# A helical minibinder against a bacterial nuclear transport factor 2 family protein

The surface covered by the binder on this bacterial nuclear transport factor 2 family protein had three parts: a glycine-rich loop running into a strand, the face of a helix, and a proline-rich loop. Together they offered exposed backbone for hydrogen bonding, nonpolar patches and a few acidic side chains.

Target sequence: MPMPDIAAIVRQFHTNYSNQEVEKSALLVIDDVVADINGGAGNGVNGLTFRGRDEFIAWLQHDKIMFPDGKLVHEDLLVSGNMAAIRFYMEGTHLGPVPGPDGIIEPTGRRVHLEVTEFSTFDDGGKLVHVHTLYNTIGLLQQLTGK

Starting binder, 66 residues: SNLPDMTPPEYRAEAKRLRKRIKELMAIAANTGDDDTYQRSGKEVIPLLIRVHMIMTKLRAFAAAQ

Folding the sequences together gives this model.
């Protein structure tokens, strides 16, 4: 059986996001996929852990609500075995409500340029098993509010 | 899940209810030192925010059609 092309799979996730087709990424993950955001559960009250395909897709849908025109650009991608590491920028416009520390941040129309790093692990069939996504939450809030 | 058909006043009332619940969940997350409570409240916001967005999209469509 041909080895899965991990780099192509990672780029397919990014293409699905940039084309507002995040639901297609449901086909690229295992049933019990794990997404750790900013350290995930047990790393203090800072990060979130999403478990299972439904939570994973809802998280992506929520992100596209905040930035419907968001594009993932300037990817630096490394692949080793069943792991990928990628640094990229999300460029988009704040057009949907964002949950913030003092409630909902209503759409501001400000442009966002957010640096993101992801570490992903894939199974032998090329399905995503785990992703850890890191970005600067304070930096995002500053871009949304103009500070 | 699909958004039920509503009138614009009904959509506005539902959006207001959902926004209030989101604020409550965010306050719980901000004030808890318990990881399980943080995870639960933070994750519960996601589907509510999606539903608010769907409602606001409908309301904008109603306004544009007038």
């Amino acid at each position: 059986m041909p080895m899965p092309d991990i780099a192509a799979i990672v780029r397919q996730f990014h293409t699905n996001y940039s084309n507002q087709e995040v639901e297609k990424s449901a086909l690229l993950v295992i049933d019990d996929v794990v997404a750790d955001i900013n350290g995930g559960a047990g790393n203090g009250v800072n990060g979130l852990t999403f478990r299972g395909r439904d939570e994973f897709i809802a998280w992506l849908q929520h992100d596209k609500i905040m930035f419907p025109d968001g594009k993932l650009v300037h990817e630096d991608l490394l692949v080793s075995g069943n792991m990928a590491a990628i640094r990229f920028y999300m460029e988009g416009t704040h057009l949907g409500p964002v949950p913030g520390p003092d409630g909902i941040i209503e759409p501001t129309g400000r442009r966002v340029h957010l640096e993101v790093t992801e570490f992903s692990t894939f199974d032998d069939g090329g399905k995503l098993v785990h992703v850890h996504t890191l970005y600067n939450t304070i930096g995002l809030l500053q871009q949304l509010t103009g500070k | 899940s699909n958004l039920p058909d509503m009138t614009p006043p009904e959509y506005r009332a539902e959006a207001k209810r959902l926004r209030k619940r989101i604020k409550e969940l965010m306050a719980i997350a901000a004030n808890t030192g318990d990881d399980d409570t943080y995870q639960r409240s933070g994750k519960e916001v996601i589907p509510l925010l999606i539903r608010v967005h769907m409602i606001m999209t409908k309301l904008r469509a109603f306004a544009a059609a007038q």

Nothing was measured in the laboratory; all structures and effects on binding were predicted by a model.

Initially, the binder's first helix lay against the proline-rich loop, around target Pro99 and Ile104. Its second helix ran from target Ala41, past Leu48 and Phe50, to the helical face bearing Glu55, His62 and Ile65. Each candidate was made from, and compared with, the working design, meaning the best so far.

## Met26→Glu

Met26→Glu, in the first helix, was predicted to be very harmful, and the candidate had no reliable placement on the target. The methionine had rested on target Pro99 and Gly100. Those residues offer no positive charge, so a carboxylate probably gave up nonpolar contact with little in return.

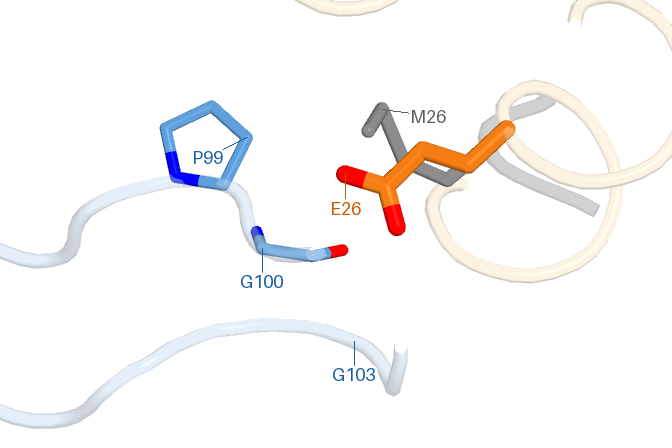
Met26→Glu beside target Pro99, Gly100 and Gly103, with the old side chain gray, the new one orange and target residues blue. Each close-up shows one of several predicted models, with close polar atoms joined by dashes; only those that persist from model to model count as bonds in the text.

## Ile22→Ala, Lys23→Arg, Tyr38→Met and Leu49→Lys

With Ile22→Ala, Lys23→Arg, Tyr38→Met and Leu49→Lys, the candidate was expected to be a much weaker binder. No dependable complex emerged. Binder Ile22 had contacted target Ile104, Tyr38 the stretch from Val45 to Leu48, and Leu49 both Pro97 and Pro99; Lys23 only grazed Gly103. Several nonpolar contacts changed at once, so no single cause could be identified.

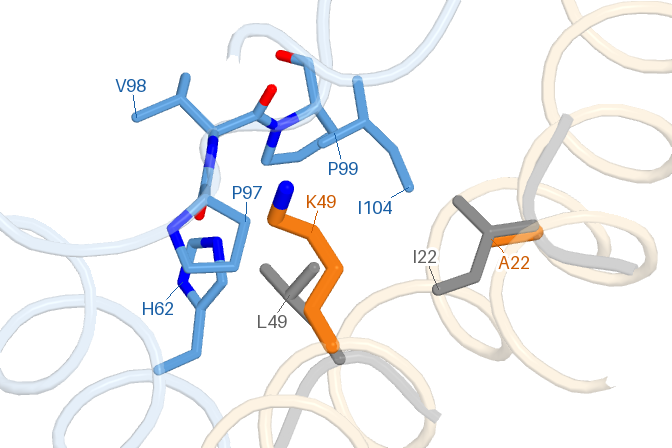
Leu49→Lys and Ile22→Ala, overlaid on the earlier pose, near target His62, Pro97, Pro99 and Ile104.

## Arg19→Lys, Met26→Ser, Asp35→Leu and Ile50→Leu

Combining Arg19→Lys, Met26→Ser, Asp35→Leu and Ile50→Leu was predicted to do great harm and left the binding position uncertain. Serine offers target Pro99 far less surface than methionine, and leucine's side chain cannot hydrogen-bond to the backbone of target Gly42, as binder Asp35 had. Either may have mattered, as may the milder exchanges beside target Glu106 and Ile65.

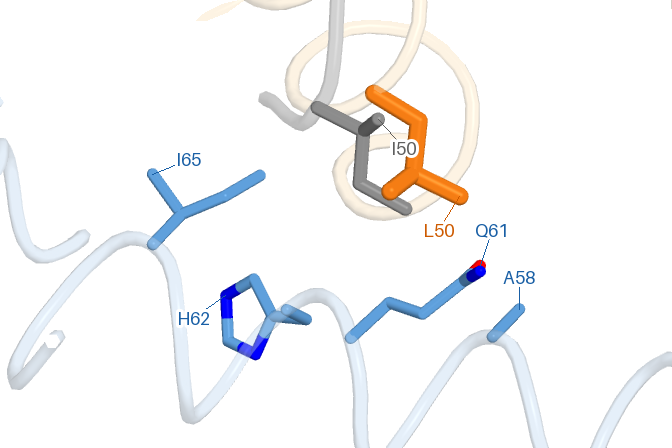
Ile50→Leu with target Ala58, Gln61, His62 and Ile65.

## Ile22→Arg, Thr32→Met, Asp35→Ser and Ile50→Val

Ile22→Arg, Thr32→Met, Asp35→Ser and Ile50→Val gave what was expected to be a far weaker binder, with no trustworthy docking. The set put a charge where target Ile104 had met a hydrocarbon and shortened the side chains facing target Gly42 and the target helix. Binder Thr32, in the connecting loop, had only skimmed target Val45. The individual effects were unresolved.

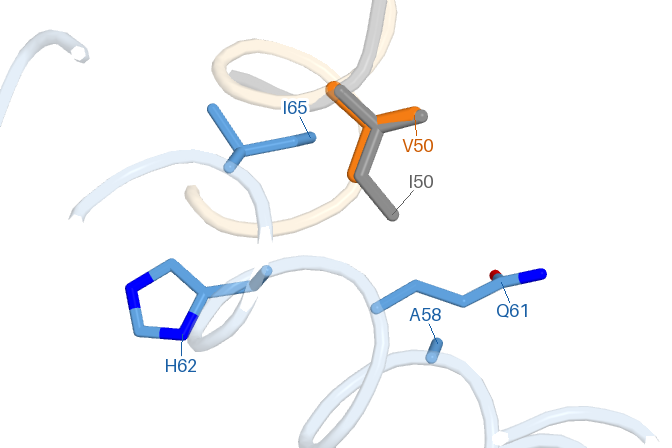
Ile50→Val, overlaid on the earlier pose, facing target Ala58, His62 and Ile65.

## Gly42→Met

On its own, Gly42→Met in the binder's second helix was predicted to be harmful. Methionine packed against target Leu48, which glycine had hardly reached, and binder Met26 gained target Gly103. However, binder Val45, Ile46 and Ile50 lost target Pro99, Trp59 and His62, respectively. In this setting, the added bulk may have disturbed the seating of the helix.

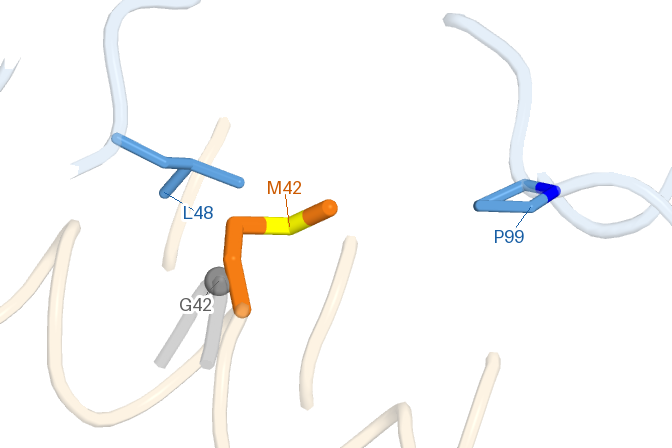
Gly42→Met near target Leu48 and Pro99.

## Tyr38→Ser, Gln39→Phe, Lys43→His and Ile50→Leu

The set Tyr38→Ser, Gln39→Phe, Lys43→His and Ile50→Leu was predicted to be severely harmful, and the model could not place it reliably. Binder Gln39 had hydrogen-bonded to the backbone of target Gly47 and Thr49, while Lys43 bonded to Thr49 and formed a salt bridge with Glu55. Phenylalanine lacks the amide, and histidine is shorter than lysine and usually neutral. Losing this network plausibly contributed, alongside the other changes.

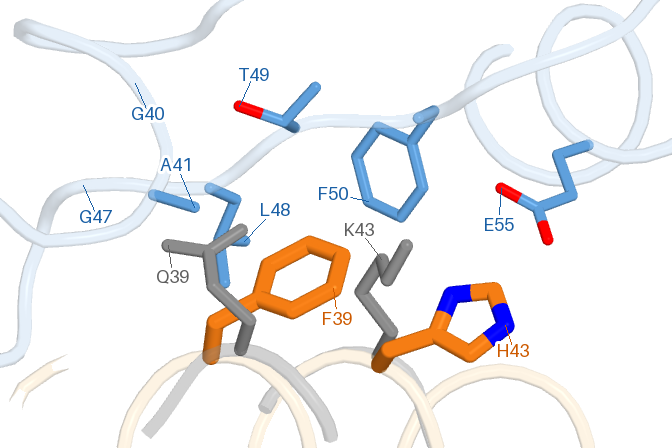
Gln39→Phe and Lys43→His with target Ala41, Gly47, Thr49, Phe50 and Glu55.

## Tyr38→Phe

Tyr38→Phe was expected to make a weaker binder. The ring still lay on target Val45, Asn46 and Leu48, but the hydrogen bond to the Asn46 backbone and the contact with Gly47 disappeared. Farther along, binder Ile46 lost target Trp59 and Ile50 lost His62. Since only a hydroxyl was removed, that group apparently helped position the helix.

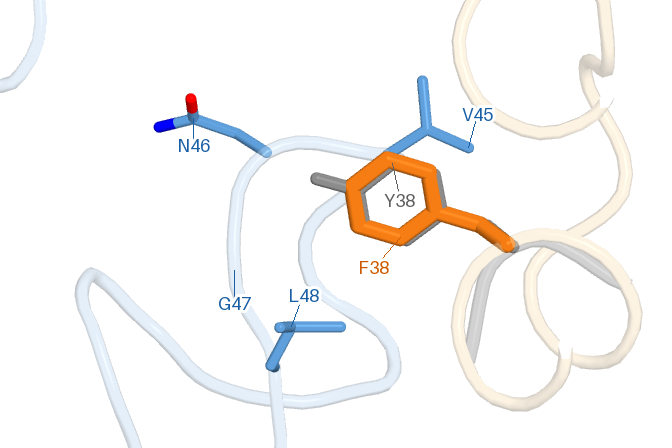
Tyr38→Phe against target Val45, Asn46, Gly47 and Leu48.

## Asp35→Gln

At the start of the second helix, Asp35→Gln was predicted to be harmful. Aspartate had touched target Ala41 and hydrogen-bonded to the Gly42 backbone; glutamine lay against Gly44 instead. Binder Tyr38 switched its hydrogen bond from target Asn46 to Val45, and Ile50 lost His62. A carboxylate, which readily accepts bonds from backbone NH groups, may suit this loop better than a neutral amide.

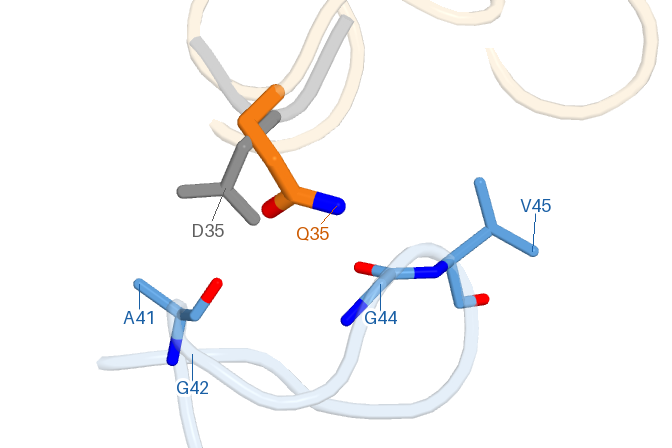
Asp35→Gln beside target Ala41, Gly42, Gly44 and Val45.

## Arg19→Pro

The Arg19→Pro candidate was expected to be a weaker binder. Arginine had leaned on target Ile104 and formed a salt bridge with Glu106, whereas proline made no lasting contact, although binder Leu49 picked up Ile104. Proline also lacks the backbone NH that a helix uses, so the cost may have come from straining the first helix as well as from lost contacts.

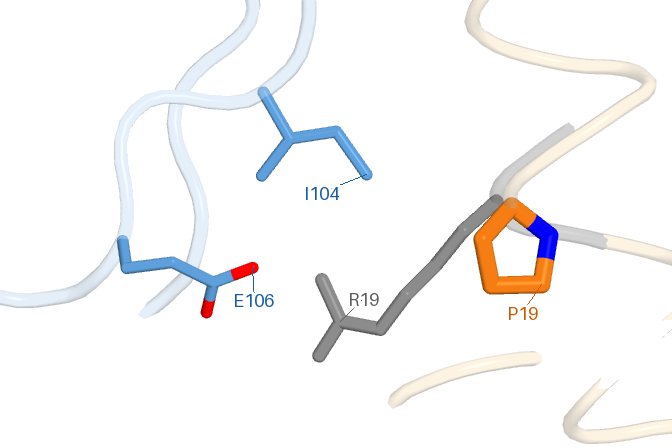
Arg19→Pro near target Ile104 and Glu106.

## Arg19→Lys, Thr32→Lys, Gly33→Arg and Asp35→Asn

Together, Arg19→Lys, Thr32→Lys, Gly33→Arg and Asp35→Asn were predicted to be highly harmful. Binder Lys19 preserved arginine's contacts, but the two loop positions lost their light touch on target Val45, and Asn35 bonded to the backbone of target Ala41 rather than Gly42. These modest shifts did not fully explain so large a drop; replacing a flexible loop glycine or adding positive charge may have contributed.

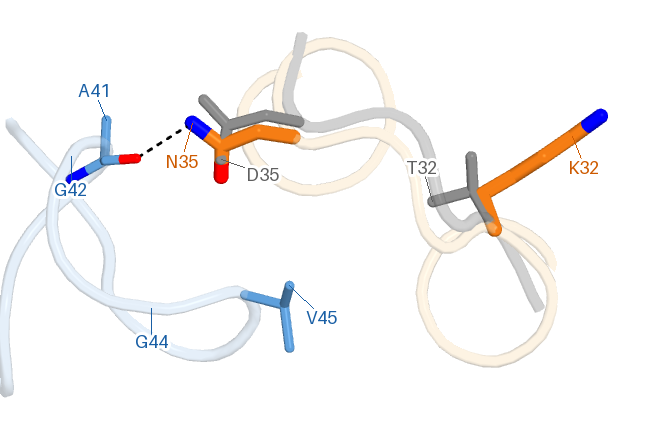
Asp35→Asn and Thr32→Lys with target Ala41, Gly42, Gly44 and Val45.

## Ile22→Leu

Ile22→Leu was expected to yield a much weaker binder. Leucine still touched target Ile104, but binder Arg19 no longer did. Binder Tyr38 moved its hydrogen bond to target Val45, Ile50 lost His62, and Met26 gained Gly103. Leucine differs from isoleucine only in where it branches, which suggested that shape mattered here, though the size of the effect remained unexplained.

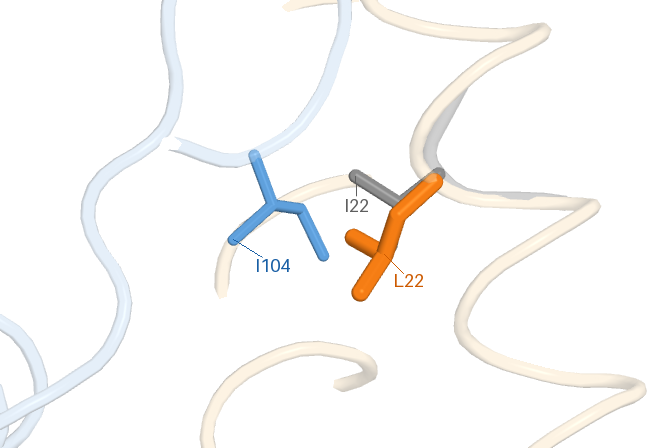
Ile22→Leu next to target Ile104.

## Leu49→Gln

Leu49→Gln, in the second helix, was predicted to be helpful, and this candidate became the working design. Leucine had rested on target Pro97 and Pro99; glutamine lay against His62, a plausible partner for a polar amide. Binder Met26 gained target Gly103 and Ile104. The improvement came even though binder Val45 lost Pro99 and Arg19 lost both Ile104 and Glu106, suggesting that the Arg19 salt bridge was dispensable.

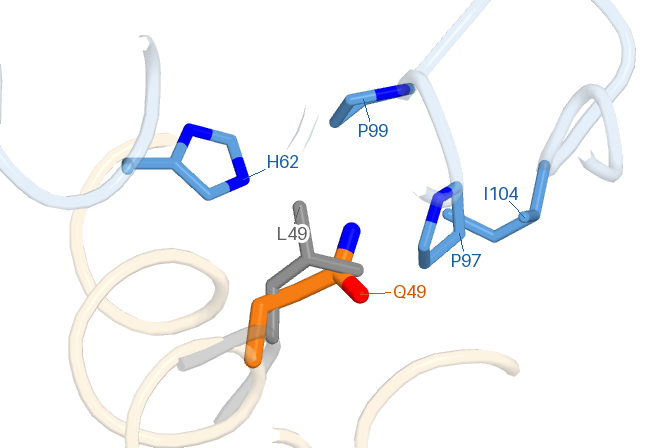
Leu49→Gln among target His62, Pro97, Pro99 and Ile104.

## Met26→Leu, Asp34→Asn, Tyr38→Val and Lys43→Arg

Added to the Gln49 design, Met26→Leu, Asp34→Asn, Tyr38→Val and Lys43→Arg were predicted to be very harmful. No convincing complex formed. Valine removed the ring covering target Asn46 and Leu48, while leucine and arginine reshaped the side chains meeting Pro99 and Glu55. Binder Asp34 had only brushed target Val45. Losing the ring was a plausible cause, but was not isolated.

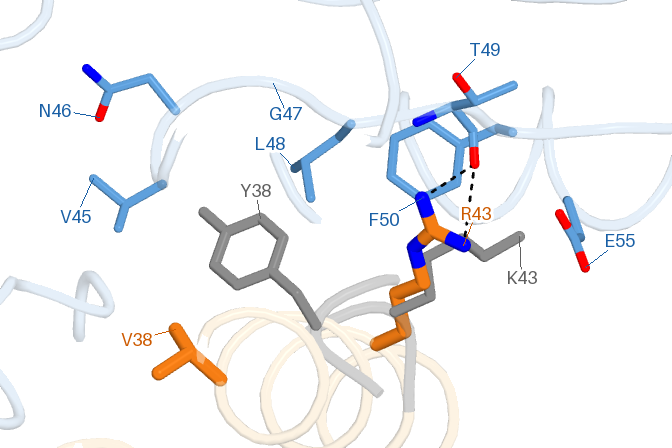
Lys43→Arg and Tyr38→Val with target Val45, Asn46, Leu48, Phe50 and Glu55.

## Ile22→Leu with Gln49 present

In the new working design, Ile22→Leu was expected to give a weaker binder. This time leucine failed to keep steady contact with target Ile104. Isoleucine had now been favored in two backgrounds, perhaps because its branch near the backbone fitted that neighbor better.

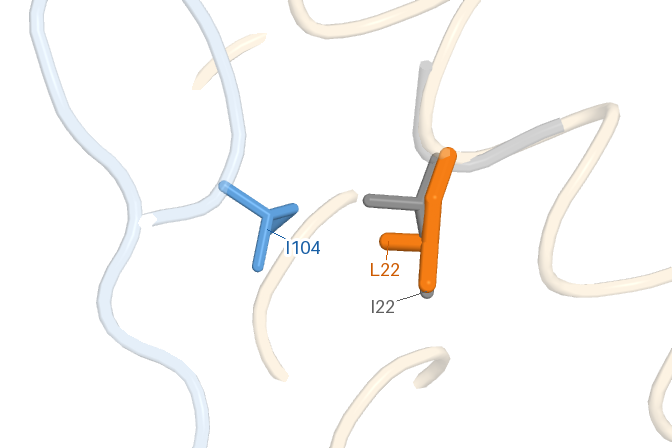
Ile22→Leu in the Gln49 design, with target Ile104.

## Asp34→Val, Lys43→Met, Gln49→Tyr and Ile50→Leu

The candidate carrying Asp34→Val, Lys43→Met, Gln49→Tyr and Ile50→Leu was expected to be a far weaker binder and lacked a credible pose. Methionine could mimic lysine's hydrocarbon stem against target Phe50, but not its bonds to Thr49 and Glu55. Tyrosine also added bulk beside target His62. Neither effect could be separated from the other substitutions.

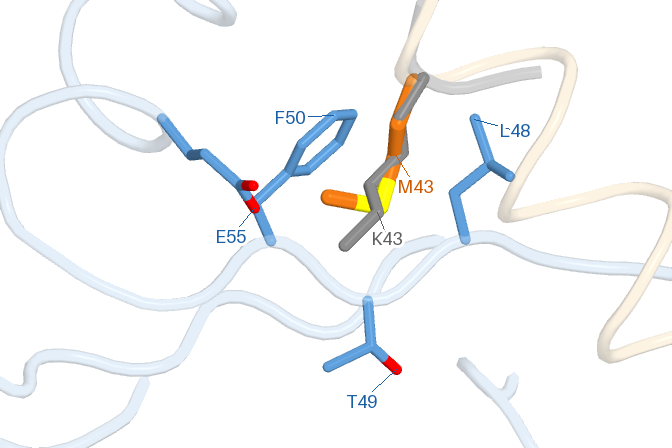
Lys43→Met, overlaid on the earlier pose, near target Leu48, Thr49, Phe50 and Glu55.

## Gly33→Leu, Gln39→Ser, Ile46→Asn and His53→Val

Gly33→Leu, Gln39→Ser, Ile46→Asn and His53→Val were jointly predicted to be strongly harmful. The binder adopted a different pose, with Leu33 and Ser39 out of steady contact. Binder Asn46 took over much of Gln39's role at target Ala41, Leu48 and Thr49. Binder Val53 occupied Ile46's former patch on target Phe50, Ala58 and His62, away from His53's partner, Ile65. The helix had apparently slid about two turns, again presenting an amide to the strand and a hydrocarbon to the patch.

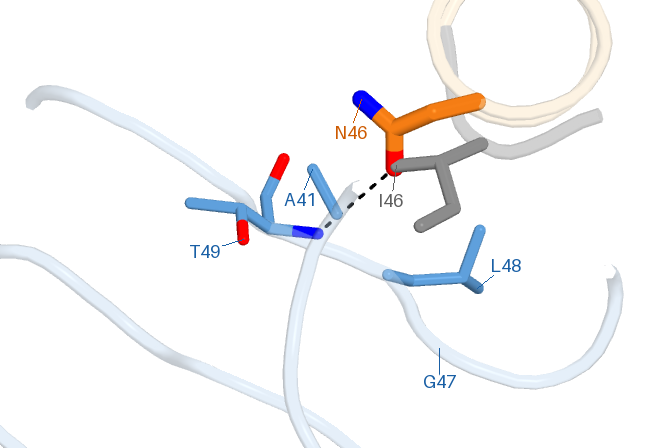
Ile46→Asn, with the old binder overlaid on the new pose, beside target Ala41, Gly47, Leu48 and Thr49.

## Asn2→Leu, Arg12→Lys, Gly42→Met and Pro47→Leu

With Asn2→Leu, Arg12→Lys, Gly42→Met and Pro47→Leu, the candidate was expected to be a stronger binder, and all four were carried forward. Binder Met42 now spanned target Leu48 and Pro99, Leu47 grazed Ala58, and positions 2 and 12 stayed off the interface. Binder Asp35 added packing on target Gly42 and Ile50 regained His62, while Tyr38 lost Val45 and Ile46 lost Ala58.

Gly42→Met alone had been predicted to be harmful in the starting design. Gln49, or the removal of a proline from within the helix, may have let it fit, but no single substitution could be credited.

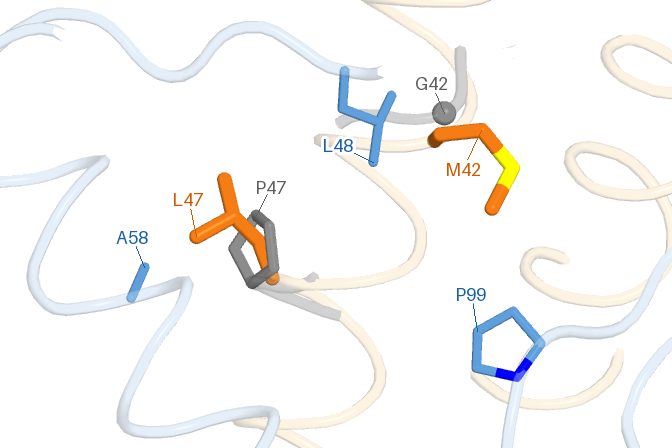
Gly42→Met and Pro47→Leu with target Leu48, Ala58 and Pro99.

## Asp35→Glu

Asp35→Glu was predicted to be harmless, with essentially no change, and the working design kept aspartate. Glutamate preserved the packing on target Ala41 and Gly42 and the hydrogen bond to the Gly42 backbone. Set beside the similarly sized glutamine, tried in an earlier background, this suggested that the carboxylate mattered more than length.

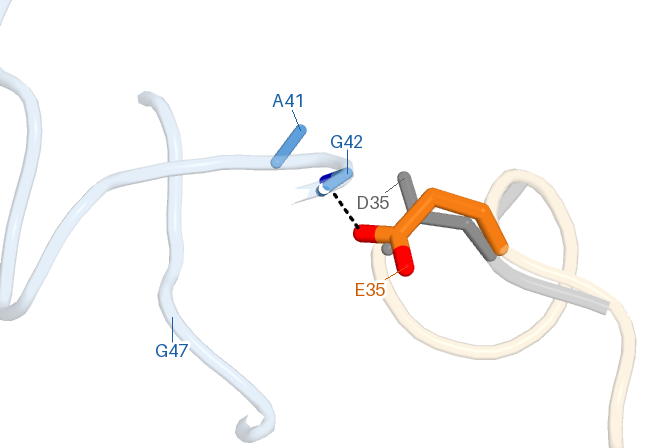
Asp35→Glu near target Ala41, Gly42 and Gly47.

## Ile22→Asn, Asp35→Glu, Met42→Gln and Lys43→Arg

The combination of Ile22→Asn, Asp35→Glu, Met42→Gln and Lys43→Arg was predicted to be very harmful, leaving no reliable binding mode. Glu35 had been tolerated alone, so suspicion fell on the others. Two put polar amides against nonpolar target residues, Ile104 and the Leu48 and Pro99 pair, while arginine altered the geometry facing Thr49 and Glu55.

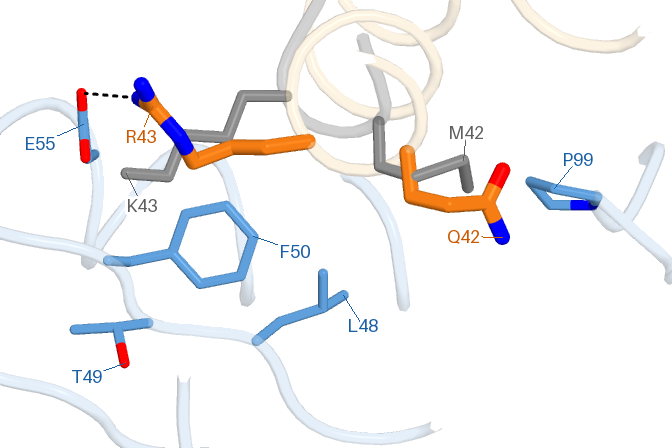
Lys43→Arg and Met42→Gln with target Leu48, Thr49, Phe50, Glu55 and Pro99.

## The final design

The best design carried Asn2→Leu, Arg12→Lys, Gly42→Met, Pro47→Leu and Leu49→Gln. It was expected to be a much stronger binder than the starting design, and its interface was modelled with confidence. In that complex, binder Gln49 hydrogen-bonded to target His62 and also touched Pro97.

Final sequence: SLLPDMTPPEYKAEAKRLRKRIKELMAIAANTGDDDTYQRSMKEVILLQIRVHMIMTKLRAFAAAQ

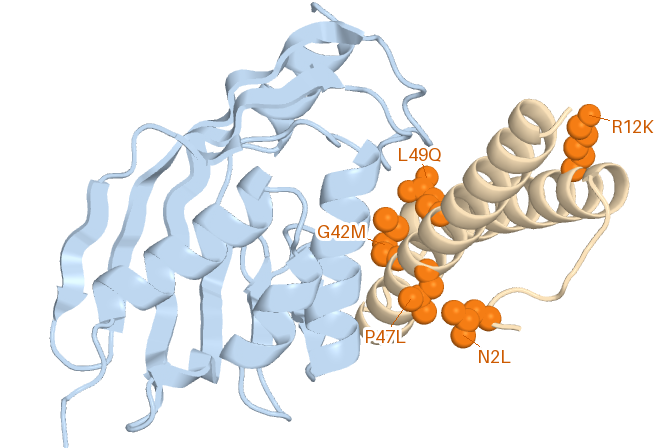
The whole final complex, with the target pale blue, the binder pale orange and side chains that differ from the start as orange spheres.

## What this target wants from a binder

Along the glycine-rich loop and strand, the predictions favored a carboxylate at binder position 35, facing the backbone of target Gly42, and tyrosine at 38, covering target Asn46 and Leu48. Binder Gln39 and Lys43 supplied hydrogen bonds to the target backbone, with Lys43 also pairing with target Glu55.

On the target helix, they favored glutamine over leucine at binder position 49, beside target His62. Binder Ile46 and Ile50 covered the surface from target Phe50 to Ile65, with His53 at its end. Positions 39, 43, 46, 50 and 53 were changed only in combinations, so their individual needs remained less certain.

At the proline-rich loop, the predictions favored nonpolar side chains: binder Ile22 against target Ile104, and Met26 against Pro99. Binder Met42 bridged target Leu48 and Pro99, but was favored only alongside Gln49 and its accompanying substitutions, including Leu47.

The predictions argued against a negative charge at binder position 26, leucine at 22, proline at 19, glutamine at 35 and loss of the Tyr38 hydroxyl. They also discouraged replacing several established contacts at once.